# Mutating a nanobody against epoxyqueuosine reductase QueH

A leucine on a helix of the target, epoxyqueuosine reductase QueH from Desulfonatronovibrionaceae, gave this site its character. It offered a greasy surface among charged neighbors, and both CDR1 and CDR3 of the starting nanobody leaned on it.

Target: MPSRVLLHICCGPCSVFPVTSLLEQGHEVMGFFYNPNIQPLQEYLLRREAAEQAAGELGIRMIFQDQDVDPRVFLRQVAFREDRRCFLCHQMRLERTLSAARRGGFNFFSTTLMFSRMQPFEQILALGRTLETEKCRFLDQDFRPGWQQGTEKSRAMGLYRQNYCGCIYSEFERFKSSLPQNEQ

Starting nanobody: QVQLQESGGGLVQPGGSLRLSCSASGSTSSILLMGWYRQALGKQRELVANIDNGGYTDYIDSVKGRFTISRDNAKNMVYLQMNSLKPEDTAVYFCNARAPASSNLYRVSSYWGQGTQVTVSS

Predicted complex (target, then binder):
Amino acid sequence: MPSRVLLHICCGPCSVFPVTSLLEQGHEVMGFFYNPNIQPLQEYLLRREAAEQAAGELGIRMIFQDQDVDPRVFLRQVAFREDRRCFLCHQMRLERTLSAARRGGFNFFSTTLMFSRMQPFEQILALGRTLETEKCRFLDQDFRPGWQQGTEKSRAMGLYRQNYCGCIYSEFERFKSSLPQNEQ
Amino acid sequence: QVQLQESGGGLVQPGGSLRLSCSASGSTSSILLMGWYRQALGKQRELVANIDNGGYTDYIDSVKGRFTISRDNAKNMVYLQMNSLKPEDTAVYFCNARAPASSNLYRVSSYWGQGTQVTVSS
Repeated sequence: MPSRVLLHICCGPCSVFPVTSLLEQGHEVMGFFYNPNIQPLQEYLLRREAAEQAAGELGIRMIFQDQDVDPRVFLRQVAFREDRRCFLCHQMRLERTLSAARRGGFNFFSTTLMFSRMQPFEQILALGRTLETEKCRFLDQDFRPGWQQGTEKSRAMGLYRQNYCGCIYSEFERFKSSLPQNEQ
Repeated sequence: QVQLQESGGGLVQPGGSLRLSCSASGSTSSILLMGWYRQALGKQRELVANIDNGGYTDYIDSVKGRFTISRDNAKNMVYLQMNSLKPEDTAVYFCNARAPASSNLYRVSSYWGQGTQVTVSS
């Protein structure tokens, strides 16, 4: 029944309910922080710290994959395909998570993106099911029902809270309405 | 190596206002985020507000609309304007700065001031 789960962590606040839920179910959980999509570097560092703080308070270990923080890794991957960038972004992160889970002998992999009310849940679910292998399955639990509980706990922990998805394109989309409006 | 000095605490009546100041010195160019935390007697230290280098702010729900965090980059100062103070705002307020550790650029260290007491009572 209990299994070893490698859980991709997109941010500290998003990890609180998924980790708590999996531990309560008796799983052994290890966090996997791999987010080459985050710009700029200063934002990456703040999100990384929040994930580390959350892991410490939740009592799990965390693997940090920092080698791809050079923005050229992500930006080149999505160049001329920016309208499909979120699929490519999810693919990059889930493929790396699966690869690490297989090397580490994990029974399951999953992602805290399955907690987000702002992400395309059905597309992420389908991607995880497509990637899974016979020995390392995608844990397809929907974490969104715990959104309120997780959000309340993460705020009580004082975790840094992001204000855009992660990439510079999402930062533009989040804040473009703040630009001065031009009127005739 | 960041040093922080708070000022501006004191005793105030409910509904009153105070402005806290935090002066940063040392390696201030590496600071990623500054903020205010508070610790009431017998409770854990909790976040009040953050401000990043771009001026983006975040607040806990209990202070939204009453408290305003701001910064003066030229003077390396961060402020917390506290309006409509309530007895439950009584606490020691700490300035915080987050900056990369010198030995590992991917790790962030916290630097703390000594704290300044805010007391709201009738």

Every structure, gain and loss described here was computed, not measured. Numbering runs sequentially along each chain, without an antibody scheme. Each mutant was made from the template, meaning the best design up to that point, and all mutations were in the binder.

## 1. N53S and Y106L

With N53S and Y106L, predicted affinity decreased sharply. N53 had hydrogen-bonded to target Q42, while Y106 lay against target L45, R48, D66 and V69. The mutant could not be placed reliably, perhaps because leucine cannot cover that patch as a broad ring does.

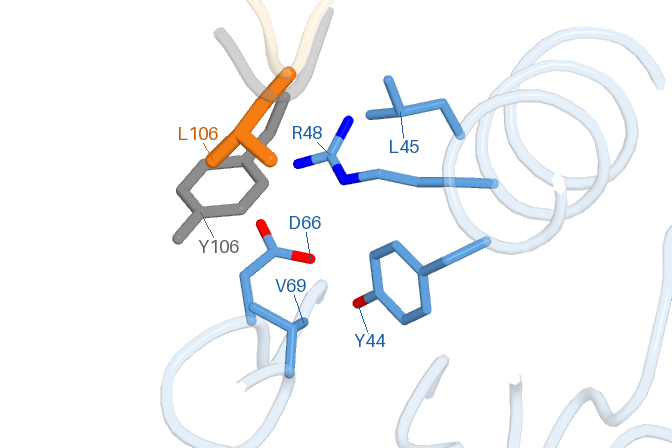
Y106L beside target Y44, L45, R48, D66 and V69, with the old side chain gray, the new one orange and the target residues blue. The close-ups each come from a single predicted structure, whose polar contacts are dashed; the description keeps to bonds found in a majority of the models.

## 2. Y56F and R107E

The Y56F/R107E mutant was far inferior by the score, with no dependable pose. Y56, which had rested on target N163, lost only its hydroxyl. R107 had sat near target R48 and salt-bridged to target E52, so reversing its charge may have swapped one repulsion for another.

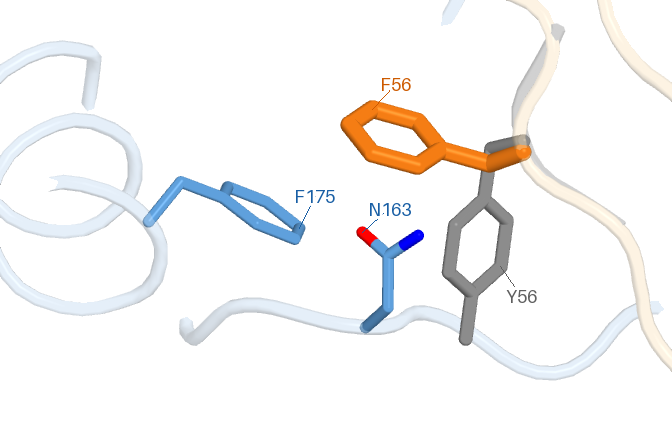
Y56F overlaid on the template's pose, near target N163 and F175.

## 3. L33I and N53S

Combining L33I with N53S was expected to hurt badly. L33 had nestled against target L46 and Y160, and N53 had bonded to target Q42. No clear binding mode emerged; isoleucine's branching near the backbone or serine's shorter reach could have been responsible.

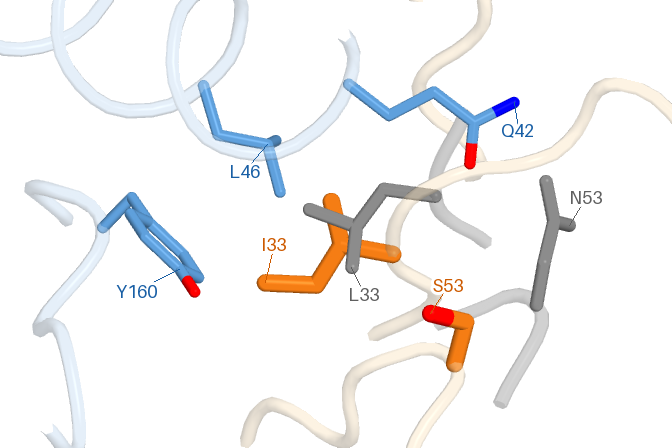
L33I and N53S with target Q42, L46 and Y160.

## 4. N53P and P100R

N53P plus P100R greatly decreased predicted affinity and left the pose uncertain. Proline cannot reproduce N53's side-chain hydrogen bond to target Q42. Arginine, meanwhile, brought bulk and charge where P100 had only grazed target L45.

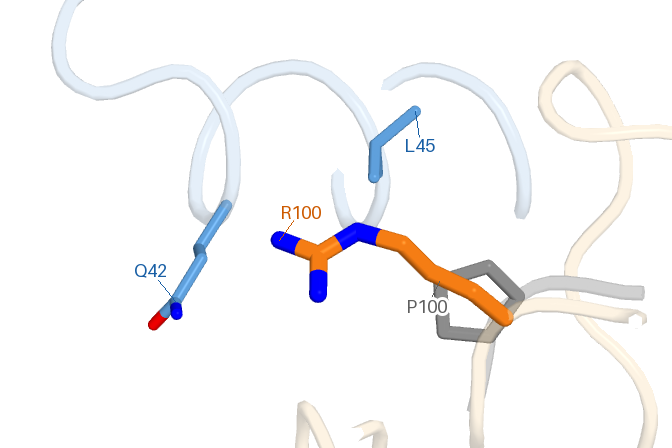
P100R superimposed on the template's pose, beside target Q42 and L45.

## 5. Y56M and D58V

By the score, Y56M with D58V was much inferior. A flexible chain replaced the ring lying on target N163, and a nonpolar group replaced the aspartate skimming target R161. Without a trustworthy pose, neither mutation could be singled out.

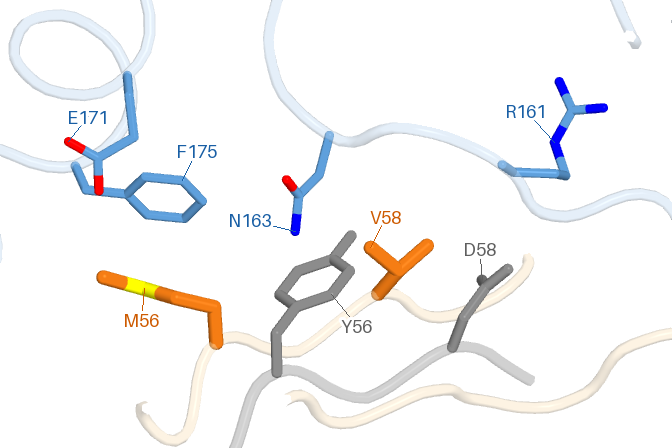
Y56M and D58V near target R161, N163, E171 and F175.

## 6. L32K and P100F

L32K and P100F together were expected to hurt severely, and the complex was poorly defined. L32 had fitted against target Q42, L45 and L46, a largely nonpolar spot where burying lysine would probably be costly. Phenylalanine may also have crowded target L45, which P100 had merely brushed.

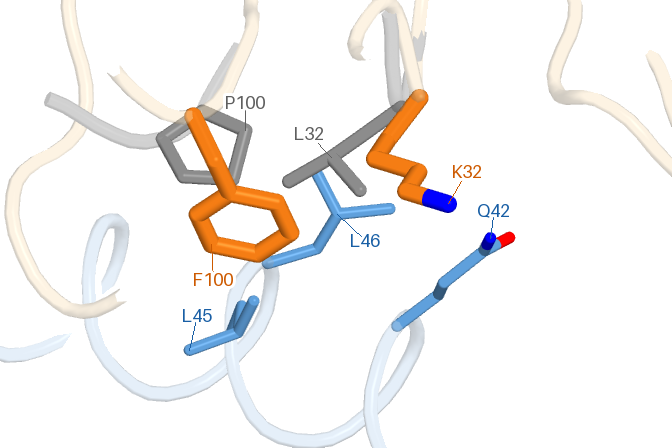
L32K and P100F laid onto the template's pose, with target Q42, L45 and L46.

## 7. D52N and N53S

With D52N and N53S, predicted affinity increased sharply. D52 had lacked a steady partner, whereas N52 hydrogen-bonded to target Y160, and S53 preserved the bond to target Q42. A neutral amide is cheaper to desolvate than a carboxylate, which may explain the gain.

N53S had also appeared in mutants 1 and 3, so its partner mutation evidently mattered, although neither change was tested alone. This mutant became the template.

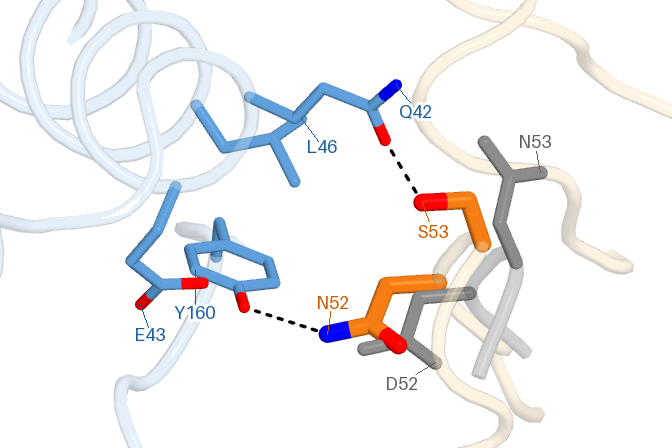
D52N and N53S among target Q42, E43, L46 and Y160.

## 8. Y56L and D58E

The Y56L/D58E mutant scored as far inferior to the new template and had no reliable pose. In that template, Y56 lay against target N163 and F175 and hydrogen-bonded to target E171; leucine offers neither ring nor hydroxyl. D58E lengthened an acid that had scarcely reached target R161.

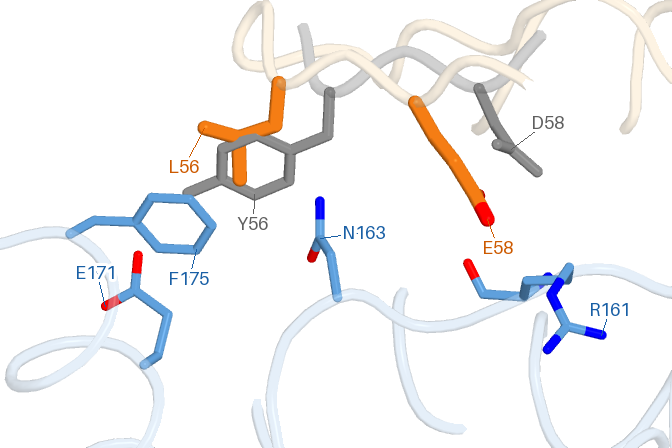
Y56L and D58E beside target R161, N163, E171 and F175.

## 9. R98N and Y106E

Predicted affinity fell steeply with R98N and Y106E. The first removed the charge that paired with target E49, and the second put an acid where a ring had covered target L45 and D66. Either could explain why no convincing complex appeared.

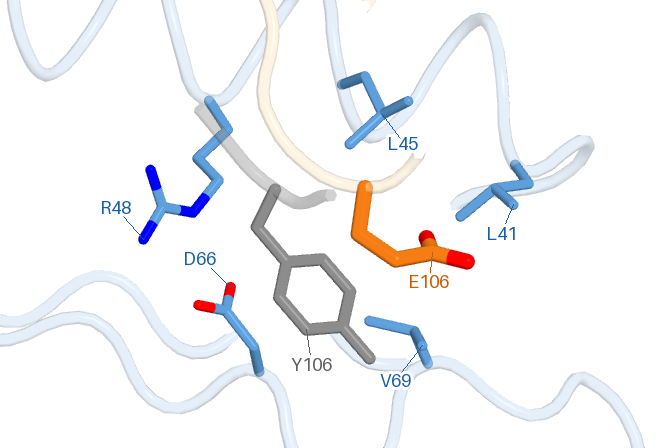
Y106E overlaid on the template's pose, near target L41, L45, R48, D66 and V69.

## 10. S53E and Y59G

Introducing S53E and Y59G was expected to hurt greatly, and the placement became uncertain. Glutamate may have been too long to keep S53's bond to target Q42. Y59 had only a glancing contact with target R155, but glycine could have loosened the binder's backbone.

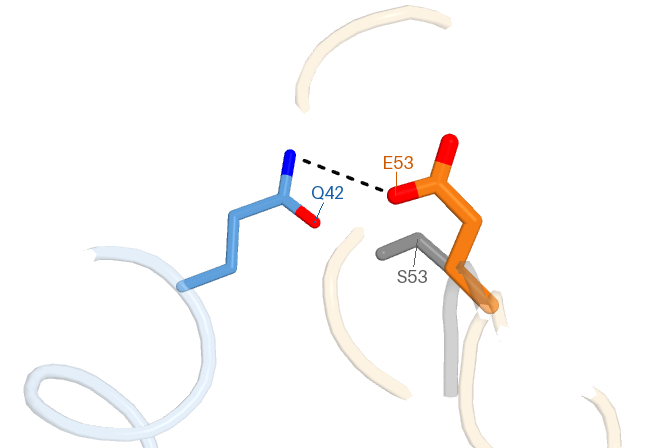
S53E next to target Q42.

## 11. L105E and V108I

L105E with V108I proved much inferior by the score. I108 kept valine's contacts with target L45 and E49, while E105 gave up a faint contact with L45. Elsewhere, binder Y56 gained packing against target Y164, and binder R107 lost packing against target E52. These modest shifts did not explain so large a drop.

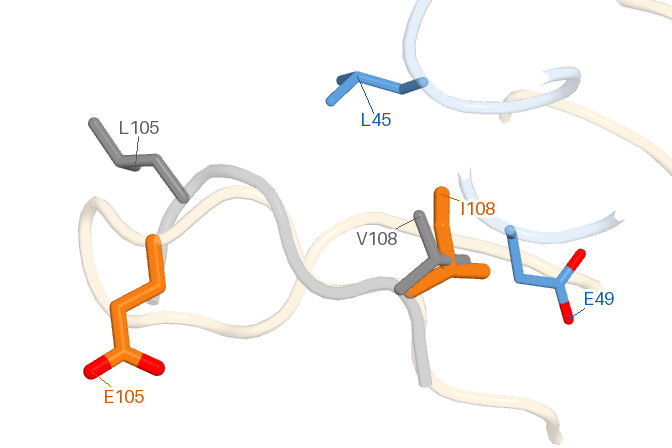
V108I and L105E with target L45 and E49.

## 12. Y56D and R107Y

Y56D and R107Y brought a large decrease in predicted affinity, with no settled pose. Aspartate would probably be repelled by target E171, Y56's hydrogen-bond partner, and tyrosine could not replace R107's salt bridge to target E52.

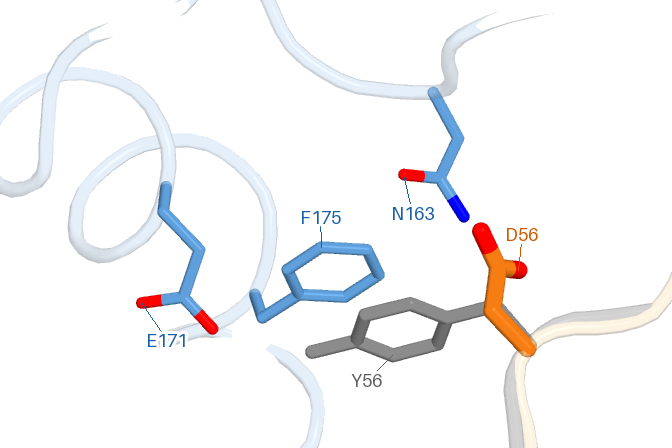
Y56D superimposed on the template's pose, beside target N163, E171 and F175.

## 13. S53T and D58E

The S53T/D58E pair was expected to hurt heavily. S53 had bonded to target Q42, and D58 had lightly touched target R161. Both mutations kept the functional group and added just a carbon, so the old contacts did not readily explain why the pose became unreliable.

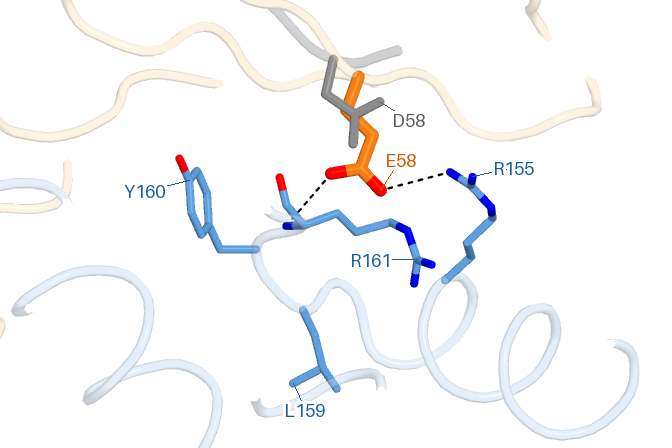
D58E near target R155, L159, Y160 and R161.

## 14. R107F and V108Y

R107F plus V108Y gave a far inferior score and no credible placement. Phenylalanine could not salt-bridge to target E52, and tyrosine may have been too large for valine's place against target L45 and E49.

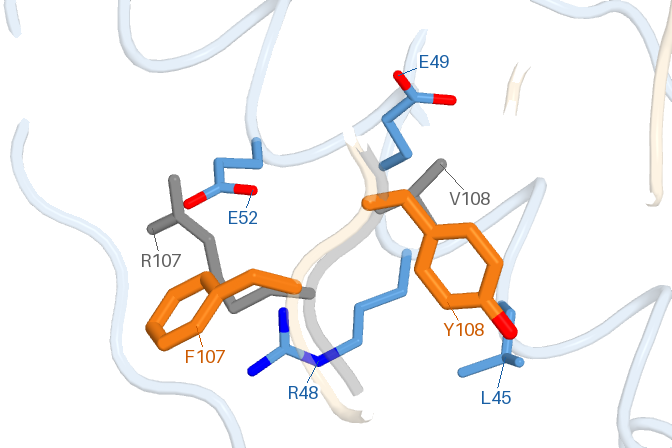
V108Y and R107F laid onto the template's pose, with target L45, R48, E49 and E52.

## 15. R98Y and Y106R

After R98Y and Y106R, predicted affinity decreased drastically and the binding mode was unresolved. The swap removed the positive partner of target E49 and put a positive charge where Y106 had lain on target R48, plausibly a mismatch at both positions.

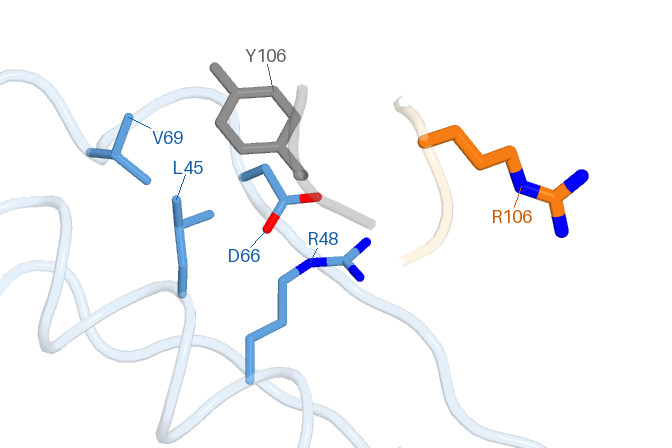
Y106R overlaid on the template's pose, near target L45, R48, D66 and V69.

## 16. R98D and Y106E

R98D together with Y106E was expected to hurt badly. The binder moved to a different pose, in which D98 salt-bridged to target R81, and E106 to target R96 and R103. The acids presumably suited these arginines better than target E49 and D66, but new salt bridges did not amount to a better design.

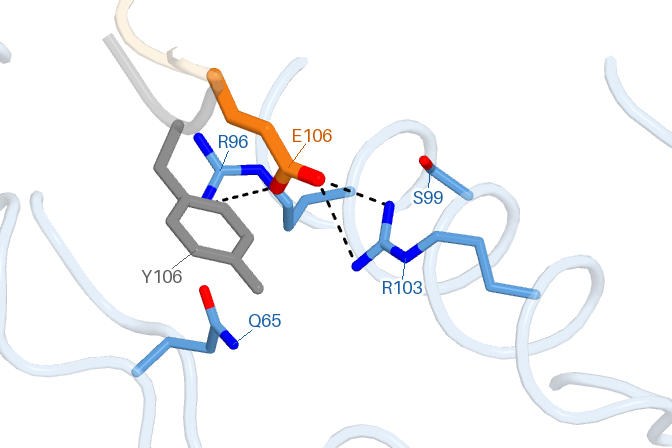
Y106E with the old binder laid onto the new pose, beside target Q65, R96, S99 and R103.

## 17. D58Q and L105I

The D58Q/L105I mutant was superior by the score and became the template. Where D58 had hardly met target R161, Q58 rested against it and hydrogen-bonded to the backbone of target L159 and R161. Glutamine can donate hydrogen bonds as well as accept them, which may distinguish it from the valine and glutamate tried earlier.

I105 only brushed target L41 and L45, but CDR3 contacts shifted too. Binder Y106 traded target V69 for Y44, while binder R107 and V108 lost packing against target E52 and L45, respectively. The gain could not be assigned to either mutation alone.

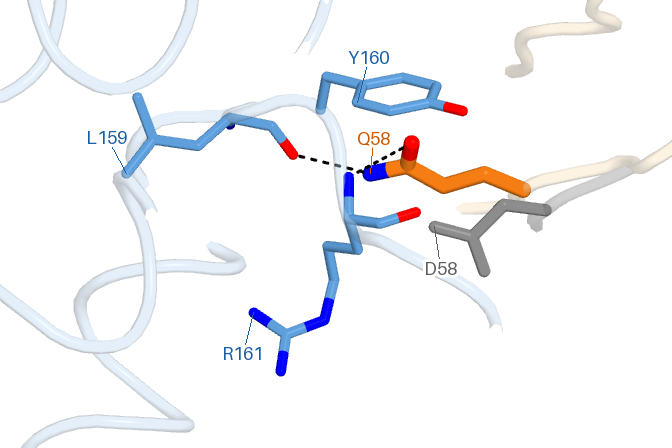
D58Q beside target L159, Y160 and R161.

## 18. L32N and Y56E

Predicted affinity dropped sharply with L32N and Y56E, and no firm pose remained. Asparagine put a polar group where L32 had met target Q42, L45 and L46. Glutamate removed the ring lying on target F175 and probably repelled target E171.

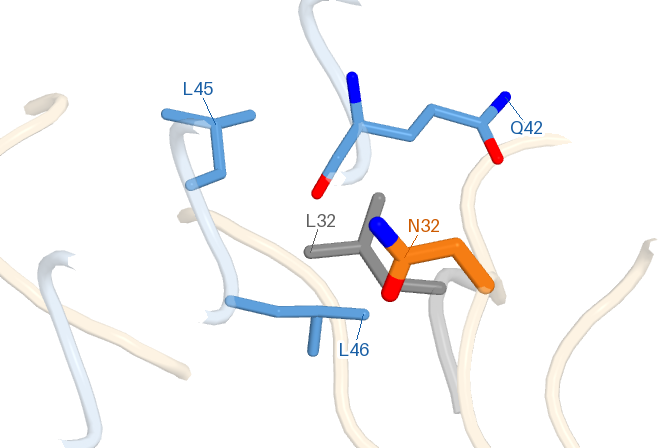
L32N superimposed on the template's pose, with target Q42, L45 and L46.

## What this target wants from a binder

The best design was mutant 17, carrying D52N, N53S, D58Q and L105I. It was far superior to the start by the score, and its interface was predicted with confidence.

Final nanobody: QVQLQESGGGLVQPGGSLRLSCSASGSTSSILLMGWYRQALGKQRELVANINSGGYTQYIDSVKGRFTISRDNAKNMVYLQMNSLKPEDTAVYFCNARAPASSNIYRVSSYWGQGTQVTVSS

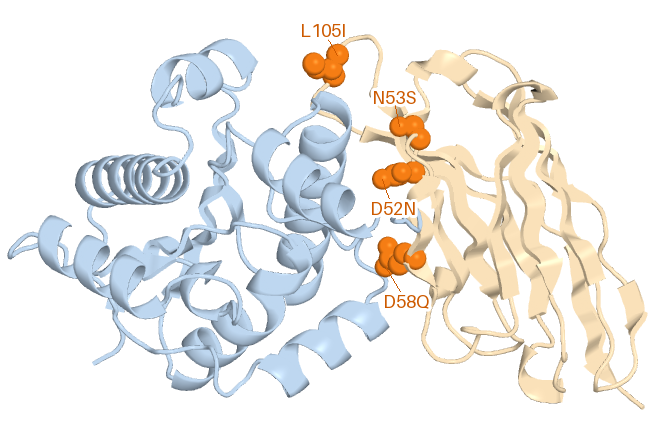
The whole final complex, with the target pale blue, the binder pale orange and side chains that differ from the start as orange spheres.

The predictions favored nonpolar cover for the target's helical leucines: binder L32 against L45 and L46, binder L33 against L46 and nearby Y160, and the ring of binder Y106 across target Y44, L45, R48 and D66. Beside that patch, target E49 took a salt bridge from binder R98 and packing from the compact V108. The binder's framework L47 rested on target G158.

In CDR2, they favored neutral hydrogen-bonding side chains: N52 for target Y160, a small S53 for target Q42, Y56 for target E171 with its ring on F175, and Q58 for the target's loop backbone.

They disfavored every mutant that introduced an acidic residue or replaced binder L32, Y56, R98 or Y106, as well as those with bulky residues at binder positions 100 and 108. Because mutations always came in pairs, these preferences remain inferences about each position.